A proline sits in an exposed loop of the target, an ArsR family transcriptional regulator from Actinomycetota, offering a small, rigid, nonpolar ring between a strand and a helix that both carry basic side chains. The binder built against this site was a nanobody of 112 residues. Every structure and every verdict on binding described here came from computation, and none from measurement.

Target sequence: MAQASWTFLSNYGHVLVYLAKNPDARIRDIASAVGITERSAQGIIAELENAGYVAVKRIGRRNSYRVNPAKKFRHPVEADQSIAPLLKIFS

Starting binder: EVQLVESGGGLVQAGGSLRLSCVASGIIPSSTYMAWYRQPPGNERDWVATIGEDDLMYADSVKGRFTVSRDNAKNTLYLQMNSLEPEDTATYYCWDVDRDIWGQGTLVTVSS

Modelled complex:
Amino acid sequence: MAQASWTFLSNYGHVLVYLAKNPDARIRDIASAVGITERSAQGIIAELENAGYVAVKRIGRRNSYRVNPAKKFRHPVEADQSIAPLLKIFS
Amino acid sequence: EVQLVESGGGLVQAGGSLRLSCVASGIIPSSTYMAWYRQPPGNERDWVATIGEDDLMYADSVKGRFTVSRDNAKNTLYLQMNSLEPEDTATYYCWDVDRDIWGQGTLVTVSS
């Protein structure tokens, strides 16, 4: 896909919607799909988990991700809206 | 359109327990995400818990004290609240996340 100078979603949004469709994805798969380093993907996931948007469950030696559709967007322009509609758009 | 009605709120002493109910006027599929939110006086609504078909998620402030469950046969969502603290005082709302339908809320007051 051609590189645009900007996209409507940040990489936080990209990781979020990817995890919603790929709950058992490995870090390398997430990084490759979003077009970022594995370190950046790990950092984004950690921030999403800390803010309550993603729950991480360890199953054996792998992570399984669950996105919380009931959480609200963070920006004042987006106030009082949950992320559920965003997840549905890309489902 | 489905309507949601919360009940079970009231006045309780710190350390006490309370069970909230949220009854839907129609069928809610078992795959539907449902959530509890609360609005402390003078503050924004805060997320409390989410339940999906195979998912259970809780805010850190309520983990170990609150339990969400549902009875699909009765179209009812429950919030069992134990070890209540004055900081839990709020109007509690249930929410059908998938259909974006909110209940009217039930007031919980925890006295010290």

Residues are numbered sequentially along each chain, rather than by an antibody scheme.

In the starting model, the target's proline, P69, lay against binder Y33 of CDR1 and V97 of CDR3. Its neighbor N68 formed a hydrogen bond with binder T50 and touched W47 and M57, while target A70 met binder Y37, T50, W95 and V97. On one flank, binder D55 made a salt bridge with target R66. On the other, the backbone of binder D98 was hydrogen-bonded to target K88. Each design was made from, and compared with, the best one so far, called the reference.

## Design 1: positions 33 and 55

The binder was altered by Y to H at position 33 and D to E at position 55, and its predicted grip loosened. Binder Y33 had rested on target P69, and D55 had paired with target R66, but the variant could not be placed reliably. Either the smaller, more polar ring or the longer acid might have been responsible.

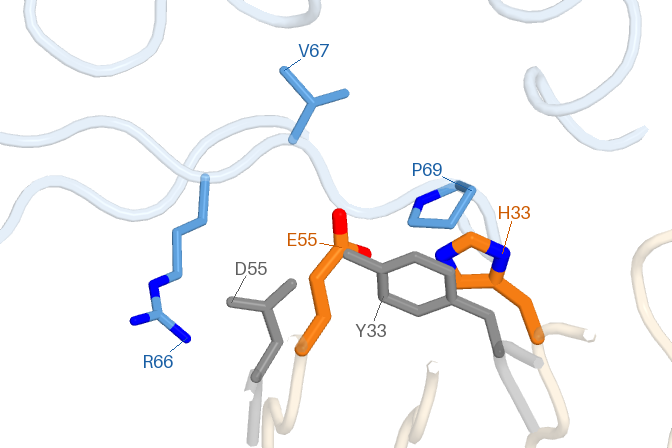
Y to H at position 33 and D to E at position 55 near target R66, V67 and P69, with old side chains in gray, new ones in orange and target residues in blue. These views use one predicted model apiece and draw its polar contacts as dashes; a bond that most other predictions lack is treated as absent in the text.

## Design 2: position 33

The variant with Y to A at position 33 looked like a worse binder than the reference in the prediction. Its placement on the target was uncertain. A methyl group presumably could not cover target P69 as the tyrosine ring had.

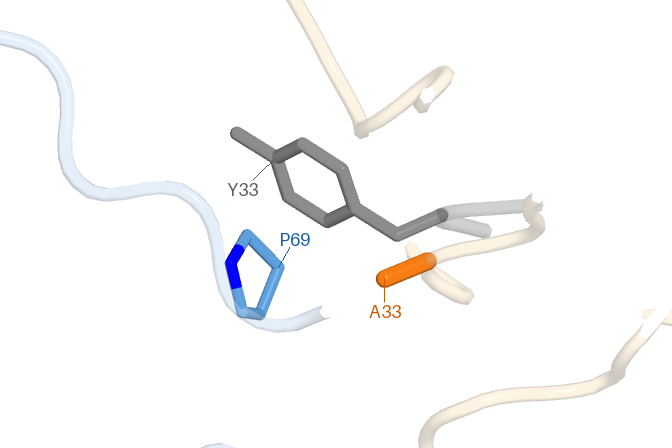
Y to A at position 33, beside target P69.

## Design 3: position 33

Mutating Y to Q at position 33 rendered the binder far less potent in the model. No dependable binding geometry emerged. Glutamine has more reach than alanine, but its flexible, polar side chain was probably a poor substitute for a flat ring against target P69.

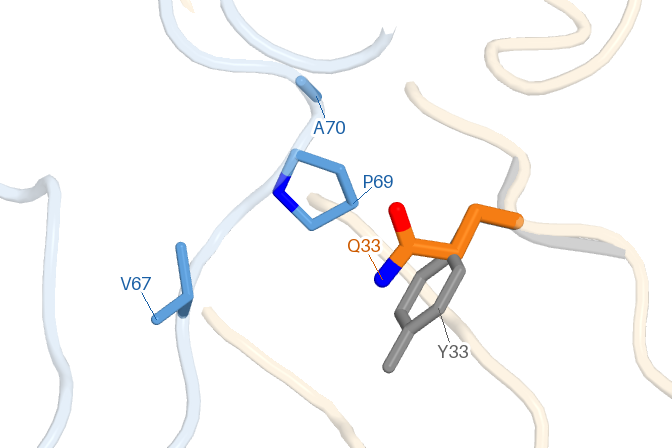
Y to Q at position 33, overlaid on the reference pose, with target V67, P69 and A70.

## Design 4: positions 33 and 98

With Y to F at position 33 and D to M at position 98, the computed hold on the target weakened. The old residues had touched target P69 and K88, respectively, and the new arrangement was too uncertain to read. This design alone could not separate the loss of a hydroxyl in CDR1 from the loss of a charge in CDR3.

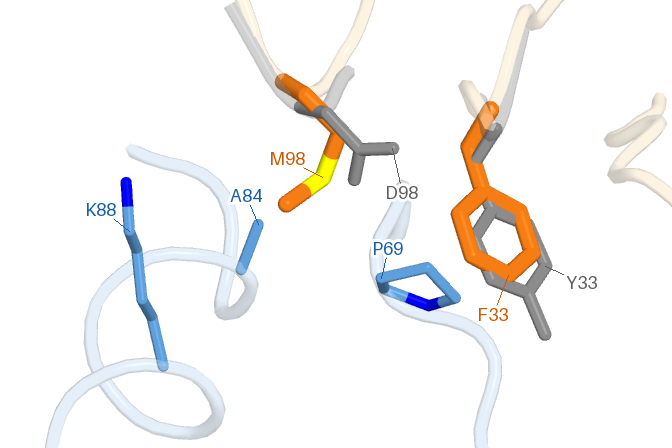
Y to F at position 33 and D to M at position 98, with target P69, A84 and K88.

## Design 5: position 33

The design carrying Y to E at position 33 was predicted to be a far worse binder. It found no convincing place on the target. A carboxylate is costly to strip of water, and the nonpolar ring of target P69 would have offered nothing in return.

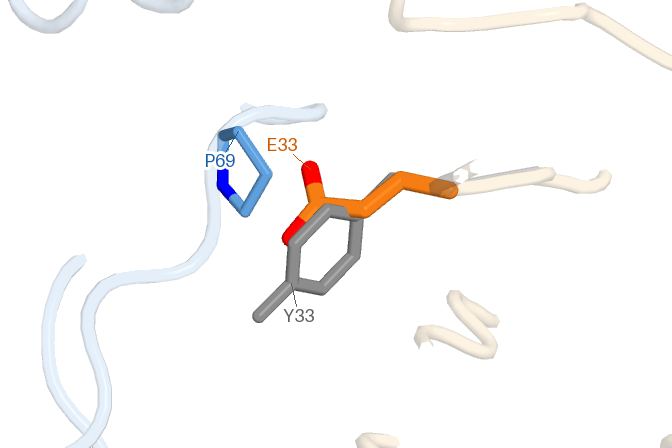
Y to E at position 33, overlaid on the reference pose, with target P69.

## Design 6: position 50

Changing T to D at position 50 cut the expected affinity sharply. This CDR2 threonine had hydrogen-bonded to target N68 and leaned on A70, and with aspartate the complex was no longer well defined. Although aspartate can accept hydrogen bonds, it probably brought an unpaired charge into a sheltered spot.

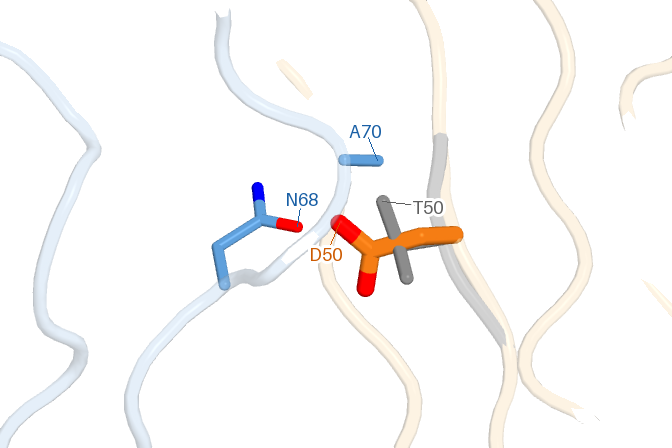
T to D at position 50, overlaid on the reference pose, with target N68 and A70.

## Design 7: position 50

The binder received T to L at position 50, and its modelled grip slackened. Again the placement was unreliable. Leucine is larger than threonine and cannot make the side-chain hydrogen bond to target N68, so the position seemed to call for something small, polar and uncharged.

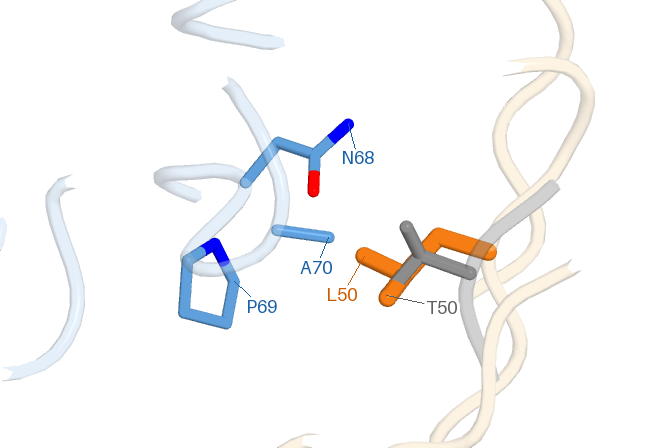
T to L at position 50, with target N68, P69 and A70.

## Design 8: position 33

With Y to F at position 33 alone, the binder looked neither better nor worse in the prediction. Phenylalanine lay against target P69 just as tyrosine had, suggesting that the ring mattered and the hydroxyl did not. The setback in design 4 therefore probably came from M98, alone or in combination with F33. The reference kept its tyrosine.

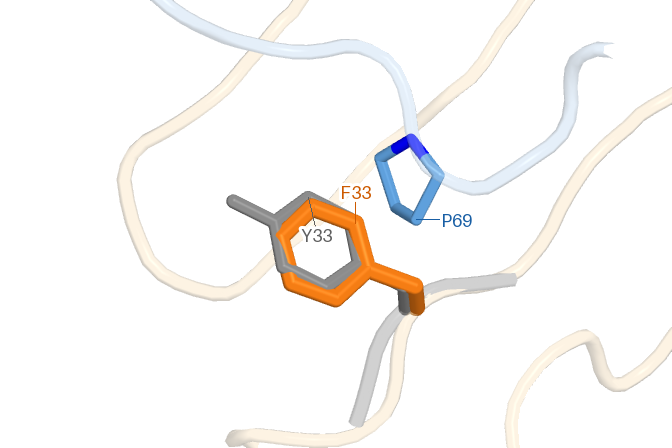
Y to F at position 33, beside target P69.

## Design 9: position 33

Substituting Y to K at position 33 made the binder much less potent by computation. The contact with target P69 gave way to an unresolved complex. Since glutamate had also fared badly, the lack of an aromatic face seemed more important than the sign of the charge.

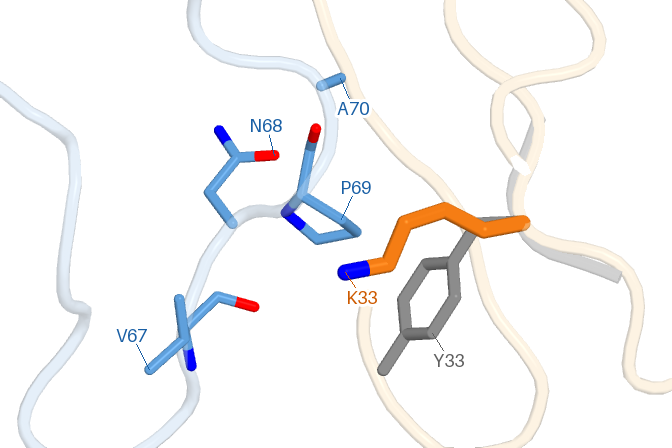
Y to K at position 33, overlaid on the reference pose, with target V67, N68, P69 and A70.

## Design 10: positions 97 and 98

The binder was altered by V to Y at position 97 and D to K at position 98, and its predicted grip tightened. V97 had touched target P69 and A70. Y97 left A70 but stretched from P69 to A84 and K88 in the helix, and its backbone took over the hydrogen bond to K88, which binder K98 only grazed.

Elsewhere, the backbones of binder R45 and D54 gained hydrogen bonds to target K72 and K57, respectively. Binder W47 reached target A70 as T50 withdrew from it, and W95 lost target S82. A ring spanning loop and helix was a plausible source of the gain, but the mutations had come together and neither could be credited alone. This design became the reference.

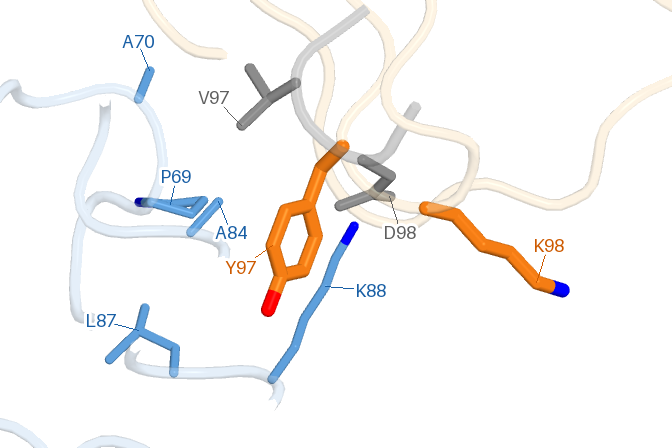
V to Y at position 97 and D to K at position 98, with target P69, A70, A84, L87 and K88.

## Design 11: position 33

The variant with Y to W at position 33 was modelled as about equal to the reference. Tryptophan still covered target P69 and also reached R66. Binder D55 gained salt bridges to target K57 and R66, while D54 lost its own to R66. The larger ring was evidently tolerated without net benefit, and Y33 stayed.

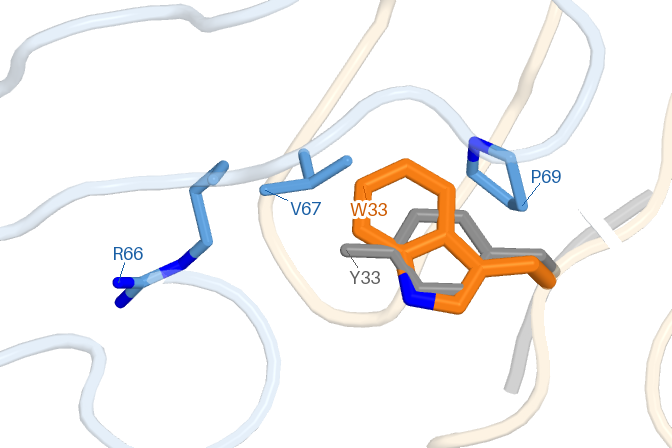
Y to W at position 33, with target R66, V67 and P69.

## Design 12: position 35

Mutating A to L at position 35 rendered the binder far less potent in the prediction. This CDR1 alanine had only brushed target A70, and the leucine variant could not be seated with any certainty. Such a light contact might suggest room to spare, but the added bulk probably crowded the target loop or neighboring binder side chains.

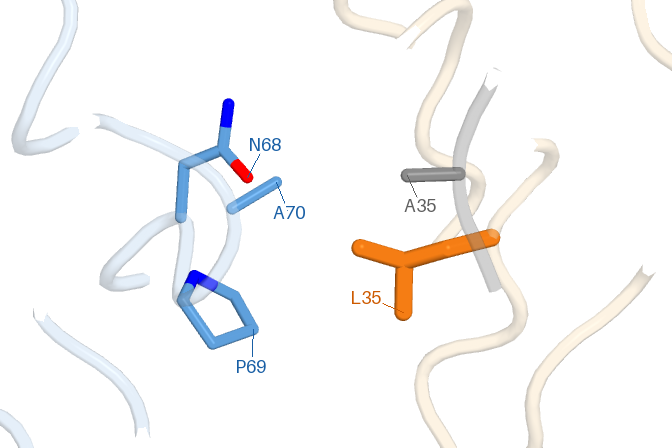
A to L at position 35, with target N68, P69 and A70.

## Design 13: positions 50 and 100

With T to G at position 50 and D to W at position 100, the computed hold became much weaker. Binder T50 had touched and hydrogen-bonded to target N68, while D100 in CDR3 had lain at the fringe of K88. The variant gave no trustworthy complex. Losing the threonine was a reasonable suspect after the earlier results there, but the bulky tryptophan could also have contributed.

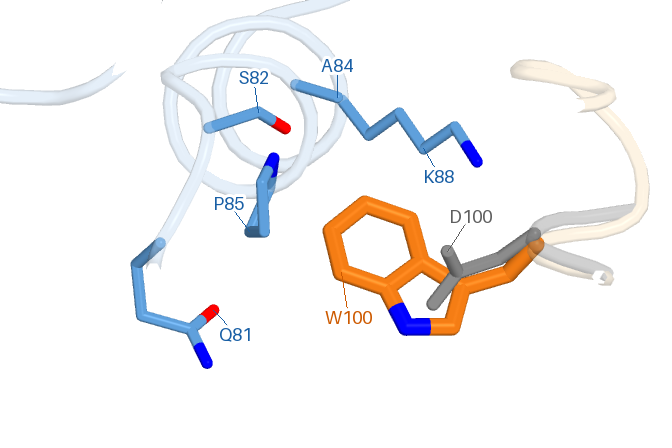
D to W at position 100, overlaid on the reference pose, with target Q81, S82, A84, P85 and K88.

## Design 14: position 54

The design with D to T at position 54 looked like a worse binder in the model. This CDR2 aspartate had made a salt bridge with target R66 and a backbone hydrogen bond with K57. Threonine kept only glancing contact with them. Without its charge, this part of the binder seemed less firmly held against the basic strand residues.

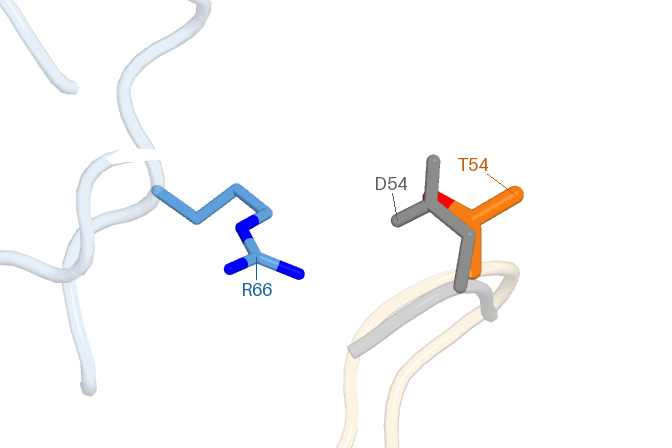
D to T at position 54, beside target R66.

## Design 15: position 57

Changing M to F at position 57 made the binder far more potent by prediction. The CDR2 methionine had lain along target R66 and N68, and phenylalanine kept those contacts while extending to A55. A broad, rigid ring probably covered this strand surface better, with less flexibility to lose on binding. This design became the reference.

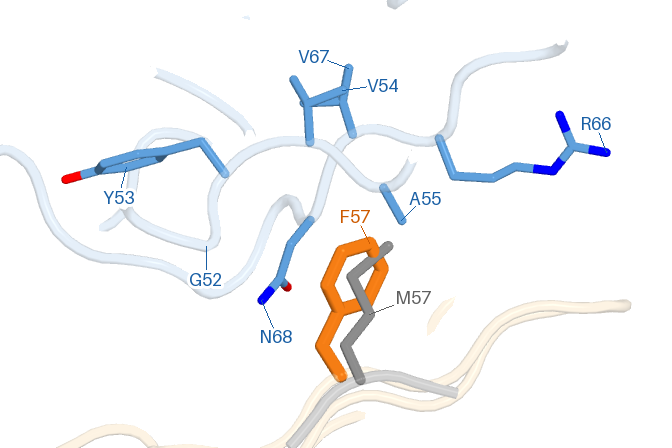
M to F at position 57, with target G52, Y53, V54, A55, R66, V67 and N68.

## Design 16: position 55

The binder received D to V at position 55, and its expected grip strengthened. In the reference, binder D55 touched target R66 but no longer made the salt bridge seen at the start. Valine touched the same residue, so the contacts alone did not explain the gain. A nonpolar group may have suited the arginine's hydrocarbon stem better than an unpaired acid did. The mutation was carried forward.

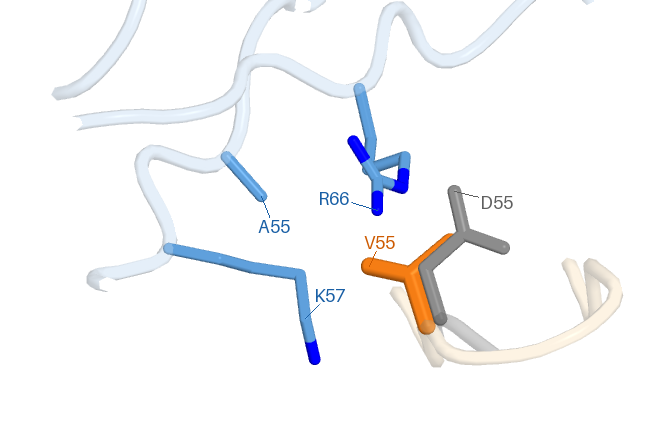
D to V at position 55, with target A55, K57 and R66.

## Design 17: positions 54 and 57

The variant with D to T at position 54 and F to G at position 57 was predicted to bind far worse than the reference. Binder D54 had engaged target K57 and R66, and F57 had covered A55, R66, V67 and N68. Without them, no credible placement remained. T54 alone had caused a milder setback in an earlier background, so removing the ring probably deepened the loss.

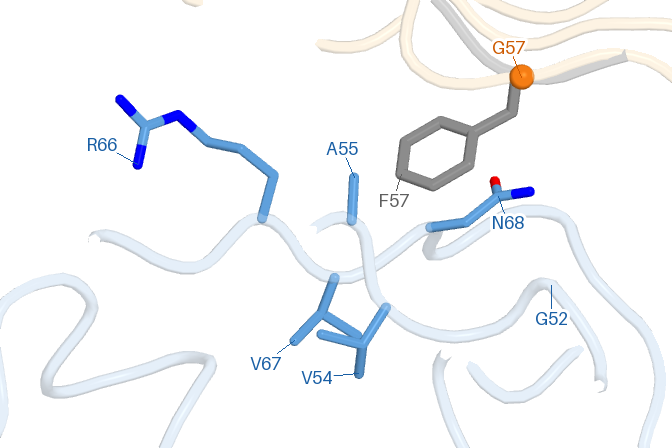
F to G at position 57, overlaid on the reference pose, with target G52, V54, A55, R66, V67 and N68.

## Design 18: position 98

Reverting K to D at position 98 left the modelled potency about the same. The backbone of binder K98 had been hydrogen-bonded to target K88, which aspartate barely reached, while binder Y33 gained a hydrogen bond to the backbone of target V67. The indifference to charge suggested that Y97 had supplied most of the gain in design 10. The reference kept K98.

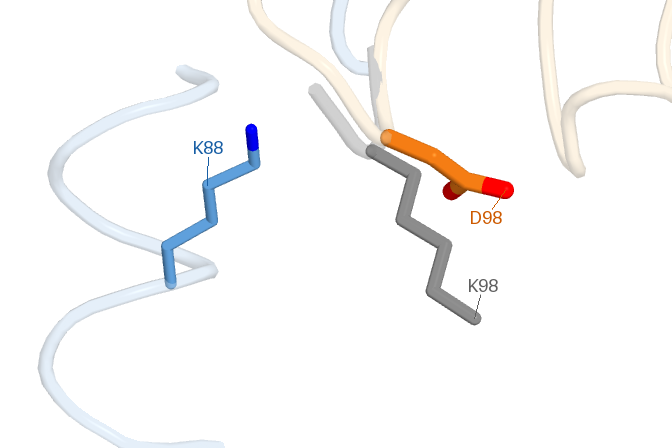
K to D at position 98, beside target K88.

## What the predictions favored

The best binder was design 16, which carried V55, F57, Y97 and K98. It had a confidently modelled interface and was predicted to bind far better than the starting design.

Final binder: EVQLVESGGGLVQAGGSLRLSCVASGIIPSSTYMAWYRQPPGNERDWVATIGEDVLFYADSVKGRFTVSRDNAKNTLYLQMNSLEPEDTATYYCWDYKRDIWGQGTLVTVSS

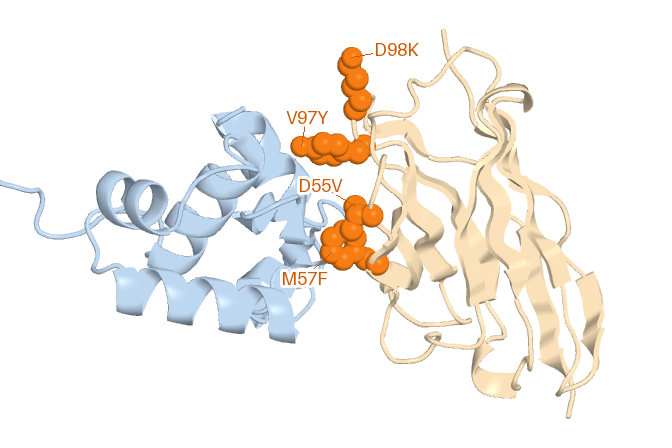
The final complex, with the target in pale blue, the binder in pale orange and the side chains that differ from the start as orange spheres.

The predictions favored aromatic rings around the target's P69 loop. Binder position 33 needed one against the proline, and Y, F and W served about equally. F57 covered the strand surface from target A55 and R66 through N68, and gave the largest single improvement. Y97 linked target P69 to A84 and K88, probably accounting for the gain in CDR3.

Around these rings, the models preferred a small, neutral hydrogen-bonding residue, T50, at target N68, and little bulk at binder position 35. Target R66 was best served by an acid at position 54 with a nonpolar valine at 55. Position 98 accepted either K or D, though M was suspect. Binder Y37, R45, D46, W47 and W95 completed the interface, mainly along target N68 to K72, but were never varied. Binder E44, also untested, lay near the like charge of target D80.

The changes to avoid, by these predictions, were a small, polar or charged replacement for the ring at 33, an acid or a bulky hydrophobe at 50, a large side chain at 35, loss of the acid at 54 and, probably, removal of the ring at 57.